Engineer: The target is a bacterial acyl carrier protein: MFEKICDMLVQQLDVNPDTITMDTNIVDDLGADSLDVVELIMALEDEYGVMITDEQATELTTVGAIARFLEAQGK

The starting nanobody, numbered sequentially along its chain, is: EVQLVESGGGLVQPGRSLTLSCAASGFTSGIRIAGWYRQAPGKQRELVAAIFNGNTGYADSVKGRFTISRDNAKNSIYLQMNSLRPEDTALYYCAAIQEMSTRRYWGQGTQVTVSS

In silico complex, binder last:
Amino acid sequence: MFEKICDMLVQQLDVNPDTITMDTNIVDDLGADSLDVVELIMALEDEYGVMITDEQATELTTVGAIARFLEAQGK
Amino acid sequence: EVQLVESGGGLVQPGRSLTLSCAASGFTSGIRIAGWYRQAPGKQRELVAAIFNGNTGYADSVKGRFTISRDNAKNSIYLQMNSLRPEDTALYYCAAIQEMSTRRYWGQGTQVTVSS
């Protein structure tokens, strides 16, 4: 799961995958803006067939949070 | 059958305003996620404004000038474009996902040309 999320982040934010950890913050560490976050959420929903609520989206601040969310959805 | 149909594009002078509309025909629920993209000749398509549930986001190049909105009673998405500049010239596309779905639909695009 972690590796798949890293691949998405590299594609969307053009960042170095070697610097990404489970604790990496999407906004603070990778510089994502509000449009980047919306595109990431849409990409996650499309790729994994999940639906992310507004409340859940506010909790998906780190790579680890995203991975745990997807694993909880059975992904 | 679901269709997104954009309207409101046209030729305008710099500094003027336009309102783009997008009718999400065939949606049986409200609009959950909405976005406006644009593609200028020779450039990549870029997302300029989006609504995700109760949040809005804008590209830096349009922030303060463009406003996205939705009207779920009419299944419509709007983009208010103020203080238009020649560099806003592009084919503008709407995209939307209805409530209880993750399927994204695209419109055919409406041309906006900003020129003297």
């Amino acid at each position: 799961m972690f590796e798949k999320i890293c691949d998405m982040l590299v594609q969307q934010l053009d960042v170095n995958p070697d610097t990404i950890t489970m604790d990496t913050n999407i906004v603070d560490d990778l510089g994502a803006d509000s449009l980047d976050v919306v595109e990431l959420i849409m990409a996650l929903e499309d790729e994994y067939g999940v639906m992310i609520t507004d409340e859940q989206a506010t909790e998906l601040t780190t790579v680890g949070a995203i991975a745990r969310f997807l694993e909880a959805q059975g992904k | 059958e679901v269709q997104l149909v954009e309207s409101g594009g046209g030729l305008v002078q710099p500094g003027r305003s336009l309102t783009l509309s997008c009718a999400a025909s065939g949606f049986t629920s409200g609009i959950r996620i909405a976005g406006w993209y644009r593609q200028a000749p020779g450039k990549q398509r870029e997302l300029v404004a989006a609504i995700f549930n109760g949040n809005t986001g804008y590209a830096d190049s349009v922030k303060g000038r463009f406003t996205i909105s939705r009207d779920n009673a009419k299944n419509s998405i709007y983009l208010q474009m103020n203080s238009l500049r020649p560099e806003d010239t592009a084919l503008y596309y709407c995209a939307a996902i209805q409530e209880m779905s993750t399927r994204r639909y695209w419109g055919q695009g409406t041309q906006v040309t900003v020129s003297s």

Analyst: Every structure and outcome here is computed, and none is measured.

Engineer: What does F52Y do in the binder's CDR2?

Analyst: The start has no reliable pose, so F52's contacts are unknown. The substitution is predicted to be neutral. The pose stays uncertain with the added hydroxyl, and the start remains the template, our running best.

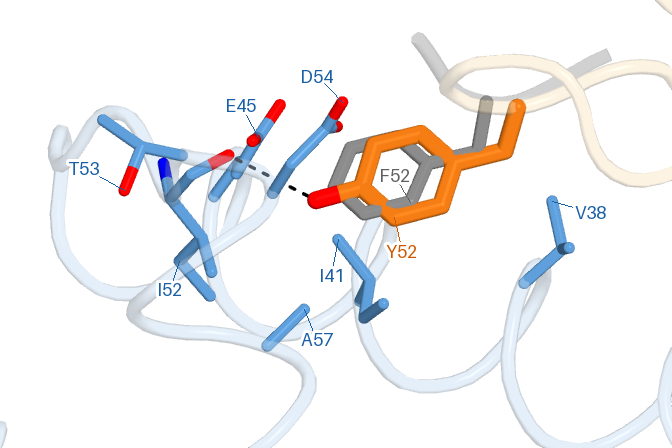
F52Y is shown near target V38, I41 and D54, with the old side chain gray, the new one orange and target residues blue. Each close-up shows one of several predicted models, with close polar atoms joined by dashes; the description keeps to bonds found in a majority of the models.

Engineer: And T102N, in CDR3?

Analyst: T102 has no assignable partners either. This design ranks worse, and without a dependable pose, contacts cannot say why.

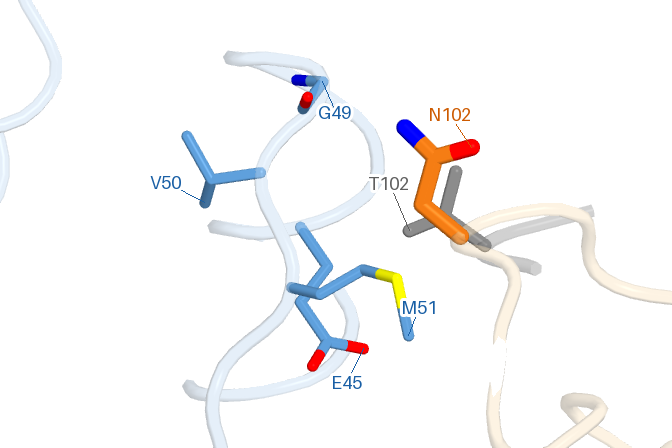
T102N is shown with target E45, G49, V50 and M51.

Engineer: What about G57D in CDR2 together with M100G in CDR3?

Analyst: Neither old residue can be placed against the target. The pair gives a predicted gain and becomes the template. A pose emerges in which binder D57 hydrogen-bonds to target S34 and rests against target L35, while G100 grazes target M51. The aspartate may anchor CDR2, but neither substitution can be credited alone.

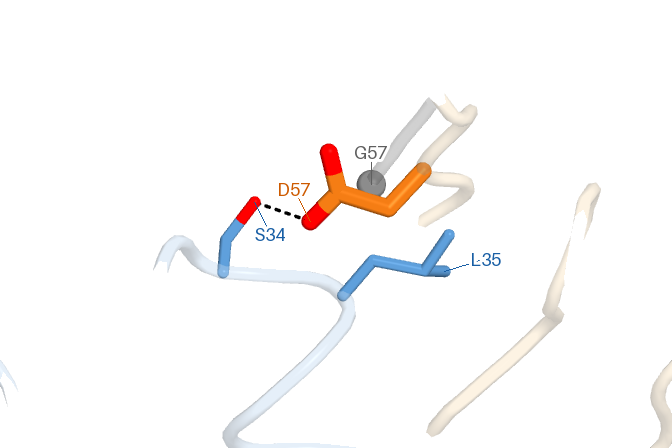
G57D is shown beside target S34 and L35.

Engineer: How does R104W fare in CDR3?

Analyst: R104 forms a salt bridge with target E39, lies against target M42 and D46, and hydrogen-bonds to D46 through its backbone. Tryptophan brings a large predicted loss. No convincing pose remains, perhaps because a bulky neutral ring suits this acidic patch poorly.

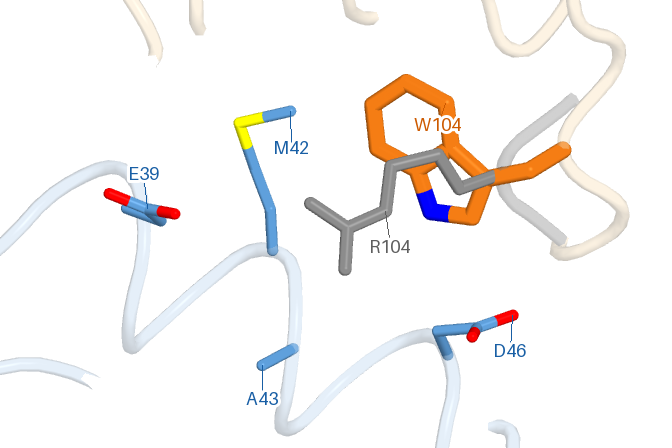
R104W is shown with target E39, M42, A43 and D46.

Engineer: And a small residue there, R104S?

Analyst: It replaces the same arginine spanning target E39, M42 and D46, and it underperforms in silico. The pose is again uncertain. Both replacements lack the positive charge, a plausible common cause.

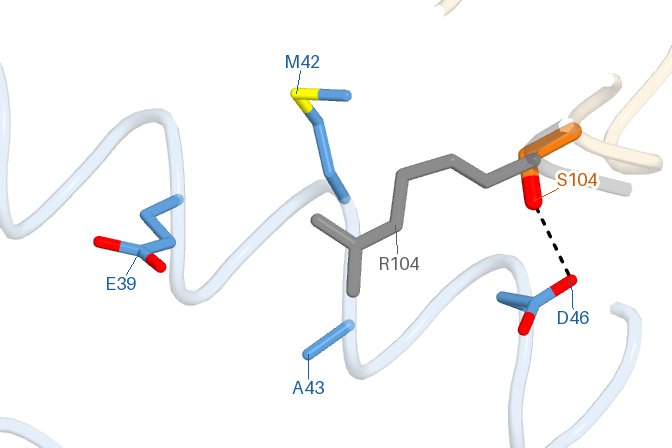
R104S is shown with target E39, M42, A43 and D46.

Engineer: What about its neighbor, with R103T?

Analyst: R103 only brushes target D46. The ranking is essentially unchanged, so the template stays. Threonine brushes that aspartate too, suggesting that this arginine's charge contributes little.

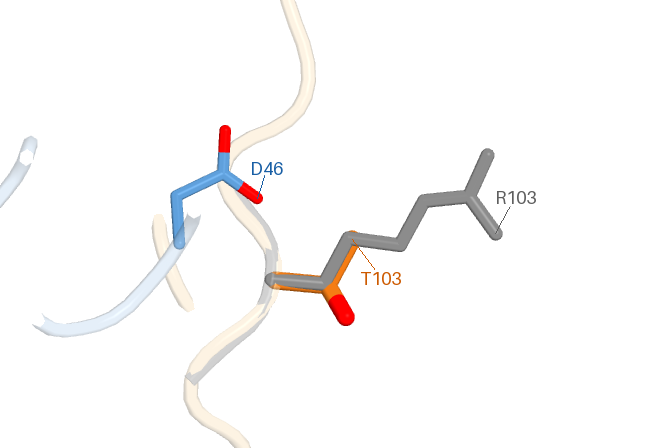
R103T is shown beside target D46.

Engineer: Suppose A34S in CDR1 is combined with T102N?

Analyst: Binder A34 has no consistent target contact. T102 nestles against target E45, G49, V50 and M51, hydrogen-bonds to the E45 backbone, and shares a backbone-to-backbone bond with target D46. The design ranks far worse and cannot be placed reliably. Asparagine may fit threonine's niche poorly, though A34S could contribute.

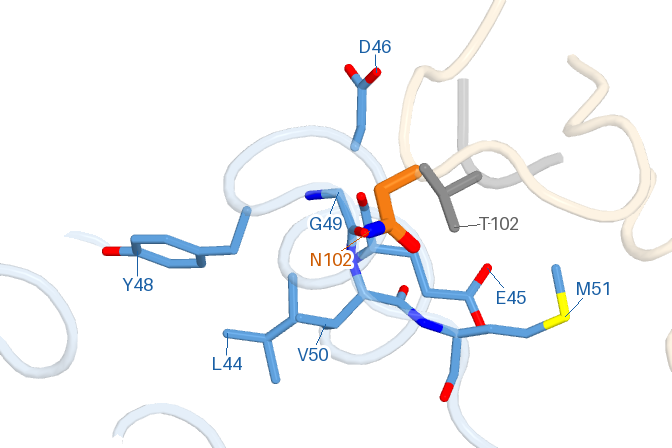
T102N is laid onto the earlier design's pose, near target E45, D46, G49, V50 and M51.

Engineer: What happens with Y58F in CDR2?

Analyst: Y58 skims target L35. The substitution is predicted to be neutral and is not kept. Phenylalanine skims the same leucine, so the hydroxyl appears dispensable.

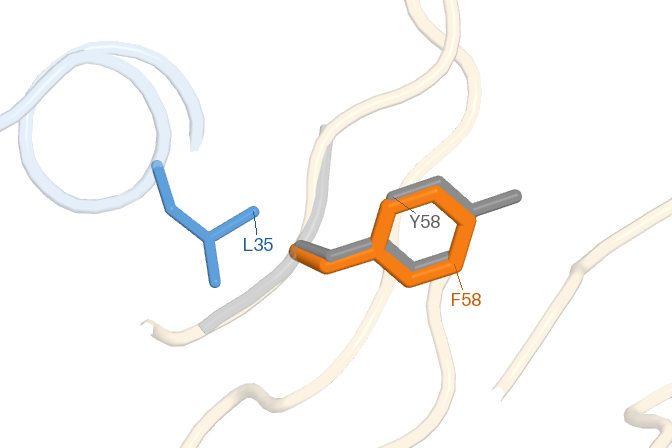
Y58F is shown beside target L35.

Engineer: And S101G in CDR3?

Analyst: S101 makes only glancing contact with target E45 and M51. Glycine outperforms it in silico and joins the template. Those light contacts persist, while binder T102 loses its hydrogen bond to the target's E45 backbone. The contacts don't explain the gain, although glycine might let the loop bend more easily.

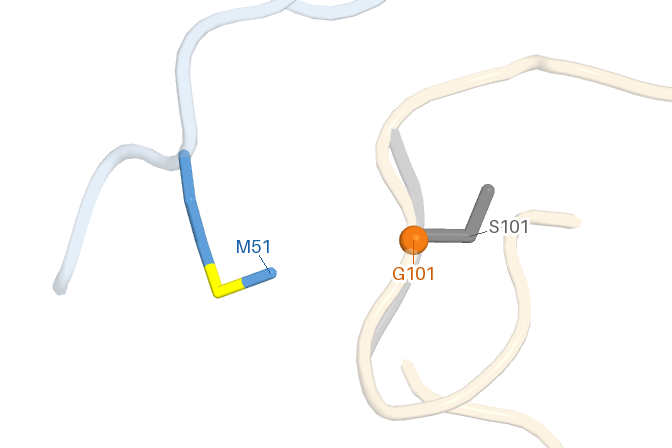
S101G is shown beside target M51.

Engineer: What does N53G do in CDR2?

Analyst: Binder N53 leans on target D54 and hydrogen-bonds to it. The substitution is predicted to be beneficial and is carried forward. Glycine hardly reaches D54, but binder A50 now meets target V38, binder F52 meets target D54, and binder I97 meets target E45. Removing the side chain probably lets the surfaces settle closer, outweighing the lost bond.

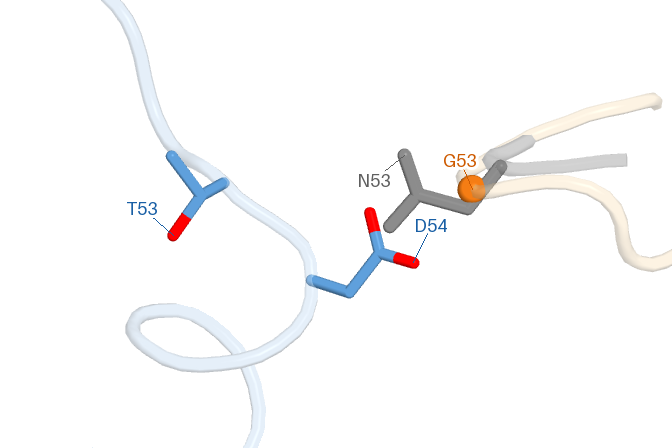
N53G is shown beside target T53 and D54.

Engineer: How about R32K in CDR1?

Analyst: R32 makes a salt bridge with target E45 and lies against target M51. The result is a large predicted loss. The binder adopts a different pose, with lysine against target M42. Since the charge is retained, arginine's reach and broad guanidinium group probably matter.

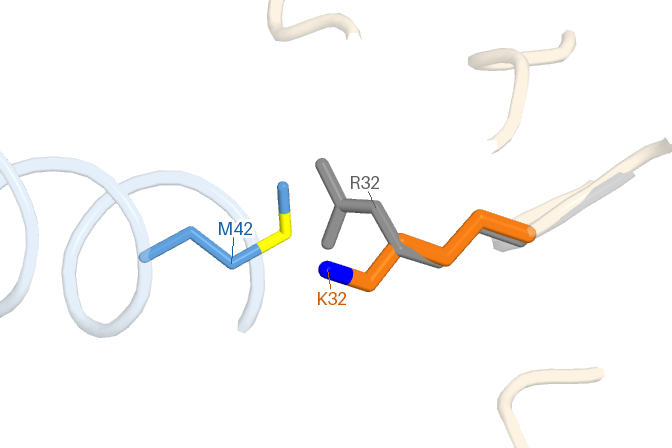
R32K is shown near target M42, with the old binder laid onto the new pose.

Engineer: What does T102N alone do on this template?

Analyst: T102 still contacts target E45, G49, V50 and M51, with its backbone bonded to that of target D46. The design ranks worse. Asparagine hydrogen-bonds to the target's G49 backbone but gives up the M51 contact and the D46 bond. Threonine's compact, branched shape seems to fit better, consistent with the earlier losses.

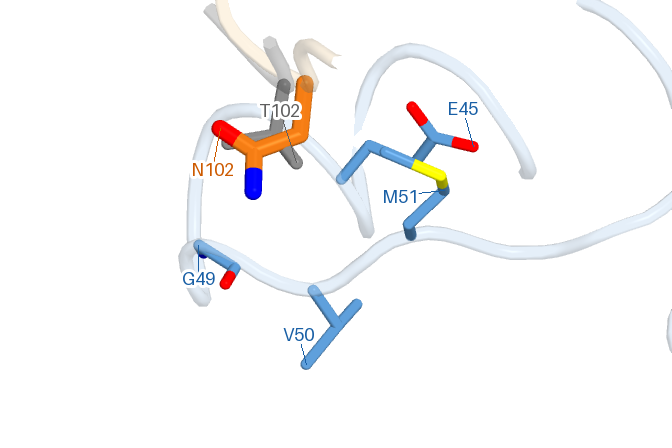
T102N is shown among target E45, G49, V50 and M51.

Engineer: And G53R?

Analyst: Binder G53 scarcely contacts target D54. Arginine is predicted to be strongly deleterious. It lies against D54 and forms a salt bridge, yet binder A50 loses target V38, and binder F52 loses target D54 and A57. Its bulk probably props the surfaces apart.

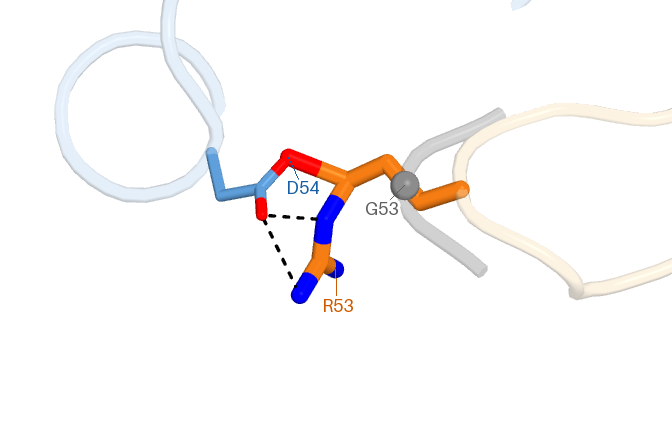
G53R is shown beside target D54.

Engineer: Where does R104N land?

Analyst: R104 pairs with target E39 and contacts target M42 and D46. Asparagine gives a predicted loss. It keeps the packing and backbone bond with D46 but loses E39 and M42, suggesting that both length and charge count.

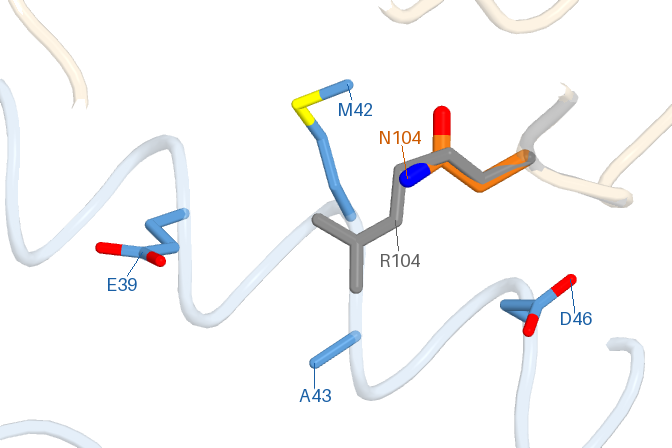
R104N is shown with target E39, M42, A43 and D46.

Engineer: What about G53S together with R104Y?

Analyst: Binder G53 grazes target D54, while R104 holds target E39, M42 and D46. This design underperforms by a wide margin in silico. Serine hydrogen-bonds to D54, and tyrosine rests on M42 and D46 without arginine's salt bridge or backbone bond. Binder A50 and I97 lose target V38 and E45 respectively, and T102 loses its backbone bond to target D46. Crowding and lost charge may both contribute, but their shares cannot be separated.

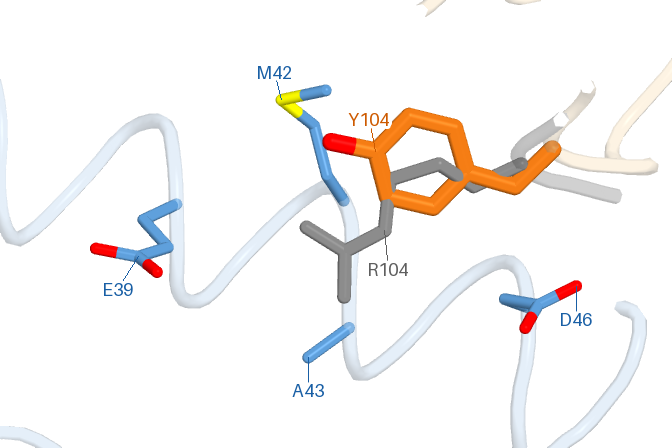
R104Y is shown with target E39, M42, A43 and D46.

Engineer: How does I33W fare in CDR1?

Analyst: Binder I33 sits against target M42. The design ranks far worse. It has no trustworthy pose, possibly because tryptophan is too large for the space beside that helix.

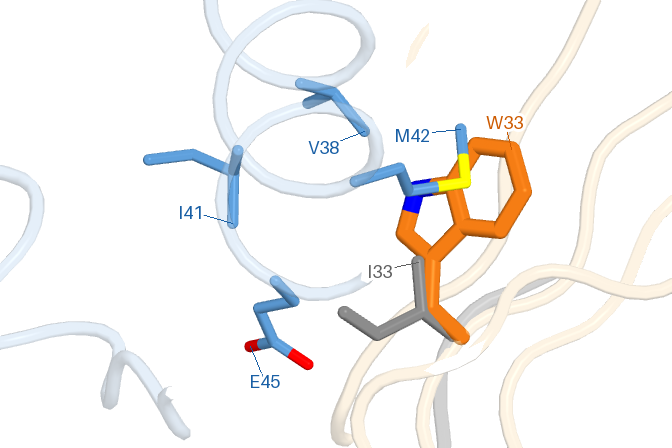
I33W is laid onto the earlier design's pose, near target V38, I41, M42 and E45.

Engineer: And I97Y in CDR3?

Analyst: I97 contacts target M42 and E45. Tyrosine brings a large predicted loss. The binder's placement becomes uncertain, and a likely reason is that the long, rigid ring cannot fit where isoleucine does.

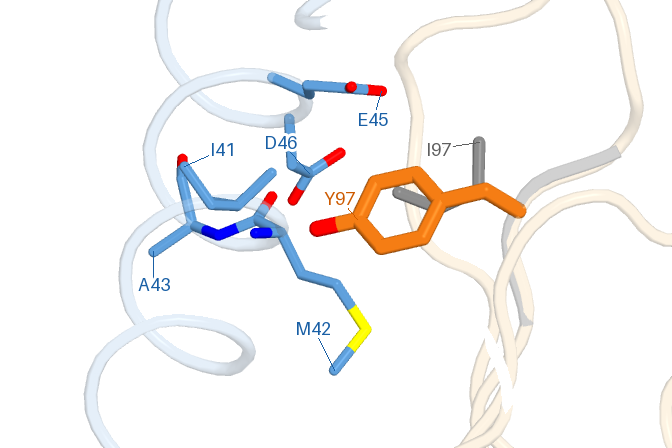
I97Y is laid onto the earlier design's pose, near target M42, E45 and D46.

Engineer: What does I33S do?

Analyst: It replaces the binder isoleucine resting on target M42 and is predicted to be deleterious. Serine hardly reaches M42, binder A50 loses target V38, and binder F52 loses target D54 and A57. Together with tryptophan's result, this suggests a need for a medium-sized hydrophobic residue.

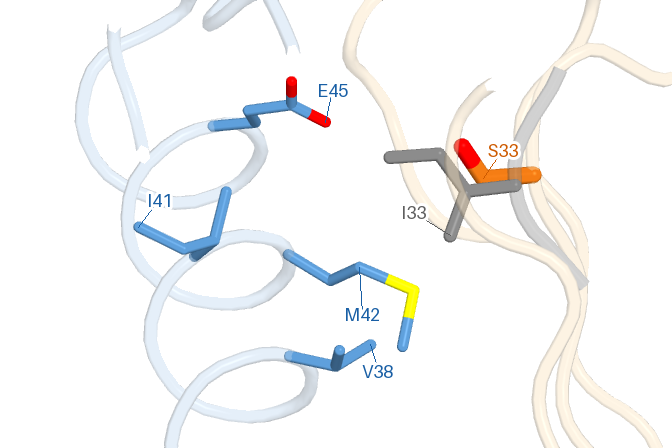
I33S is shown with target V38, I41, M42 and E45.

Engineer: And A50V in CDR2?

Analyst: Binder A50 meets target V38. Valine underperforms in silico. It reaches target L35 as well as V38, and T102 regains its bond to the target's E45 backbone. However, binder F52 loses target I41, D54 and A57, and binder D60 approaches the similarly charged target D33. The extra bulk probably shifts the binder, costing aromatic packing and adding repulsion.

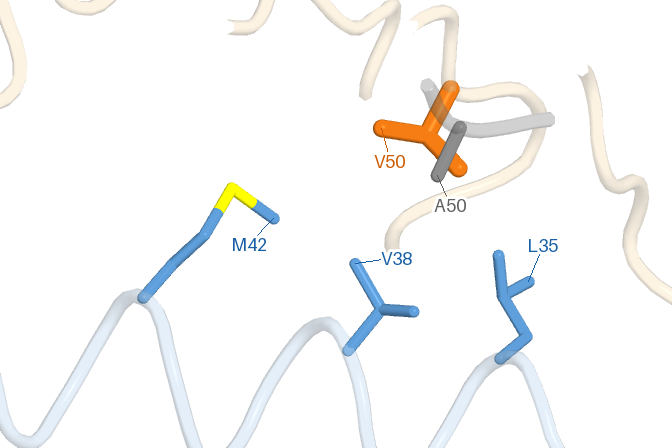
A50V is shown with target L35, V38 and M42.

Engineer: Which design is best overall?

Analyst: The template carrying N53G, G57D, M100G and S101G ranks far better than the start, with moderate confidence in its predicted interface. Its sequence is: EVQLVESGGGLVQPGRSLTLSCAASGFTSGIRIAGWYRQAPGKQRELVAAIFGGNTDYADSVKGRFTISRDNAKNSIYLQMNSLRPEDTALYYCAAIQEGGTRRYWGQGTQVTVSS

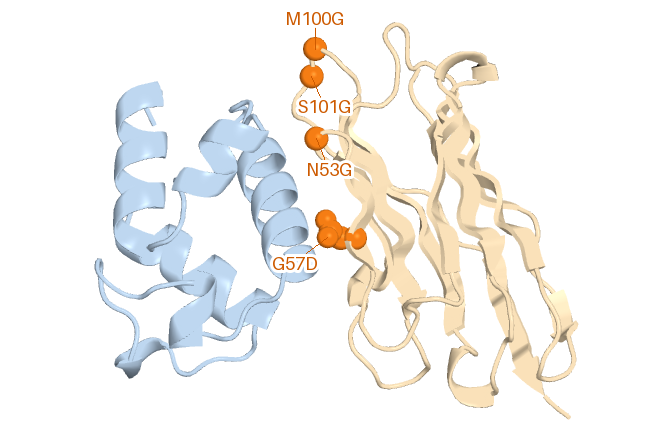
The whole final complex is shown with the target pale blue, the binder pale orange and side chains that differ from the start as orange spheres.

Engineer: So what does this target want from a binder?

Analyst: The predictions favor closely fitted hydrophobic packing on the target's helical surface. Binder I33 and I97 cover target M42, the small binder A50 meets target V38, and the ring of binder F52 spans target V38, I41, D54 and A57.

Around that center, they favor arginines at binder positions 32 and 104, paired with target E45 and E39. Threonine suits binder position 102, against the target's G49 to M51 loop, and binder D57 offers a hydrogen bond to target S34, though its benefit is not isolated. In the binder's framework, Y37 hydrogen-bonds to target E39 and L47 contacts target L35 and E39, but neither is varied.

Glycine is favored at binder positions 53 and 101, while 58 and 103 tolerate the substitutions tried. The predictions disfavor replacing either salt-bridging arginine, asparagine at 102, large rings at 33 or 97, and serine at 33. They also disfavor added bulk at binder positions 50 and 53, where a new local contact comes with lost packing nearby.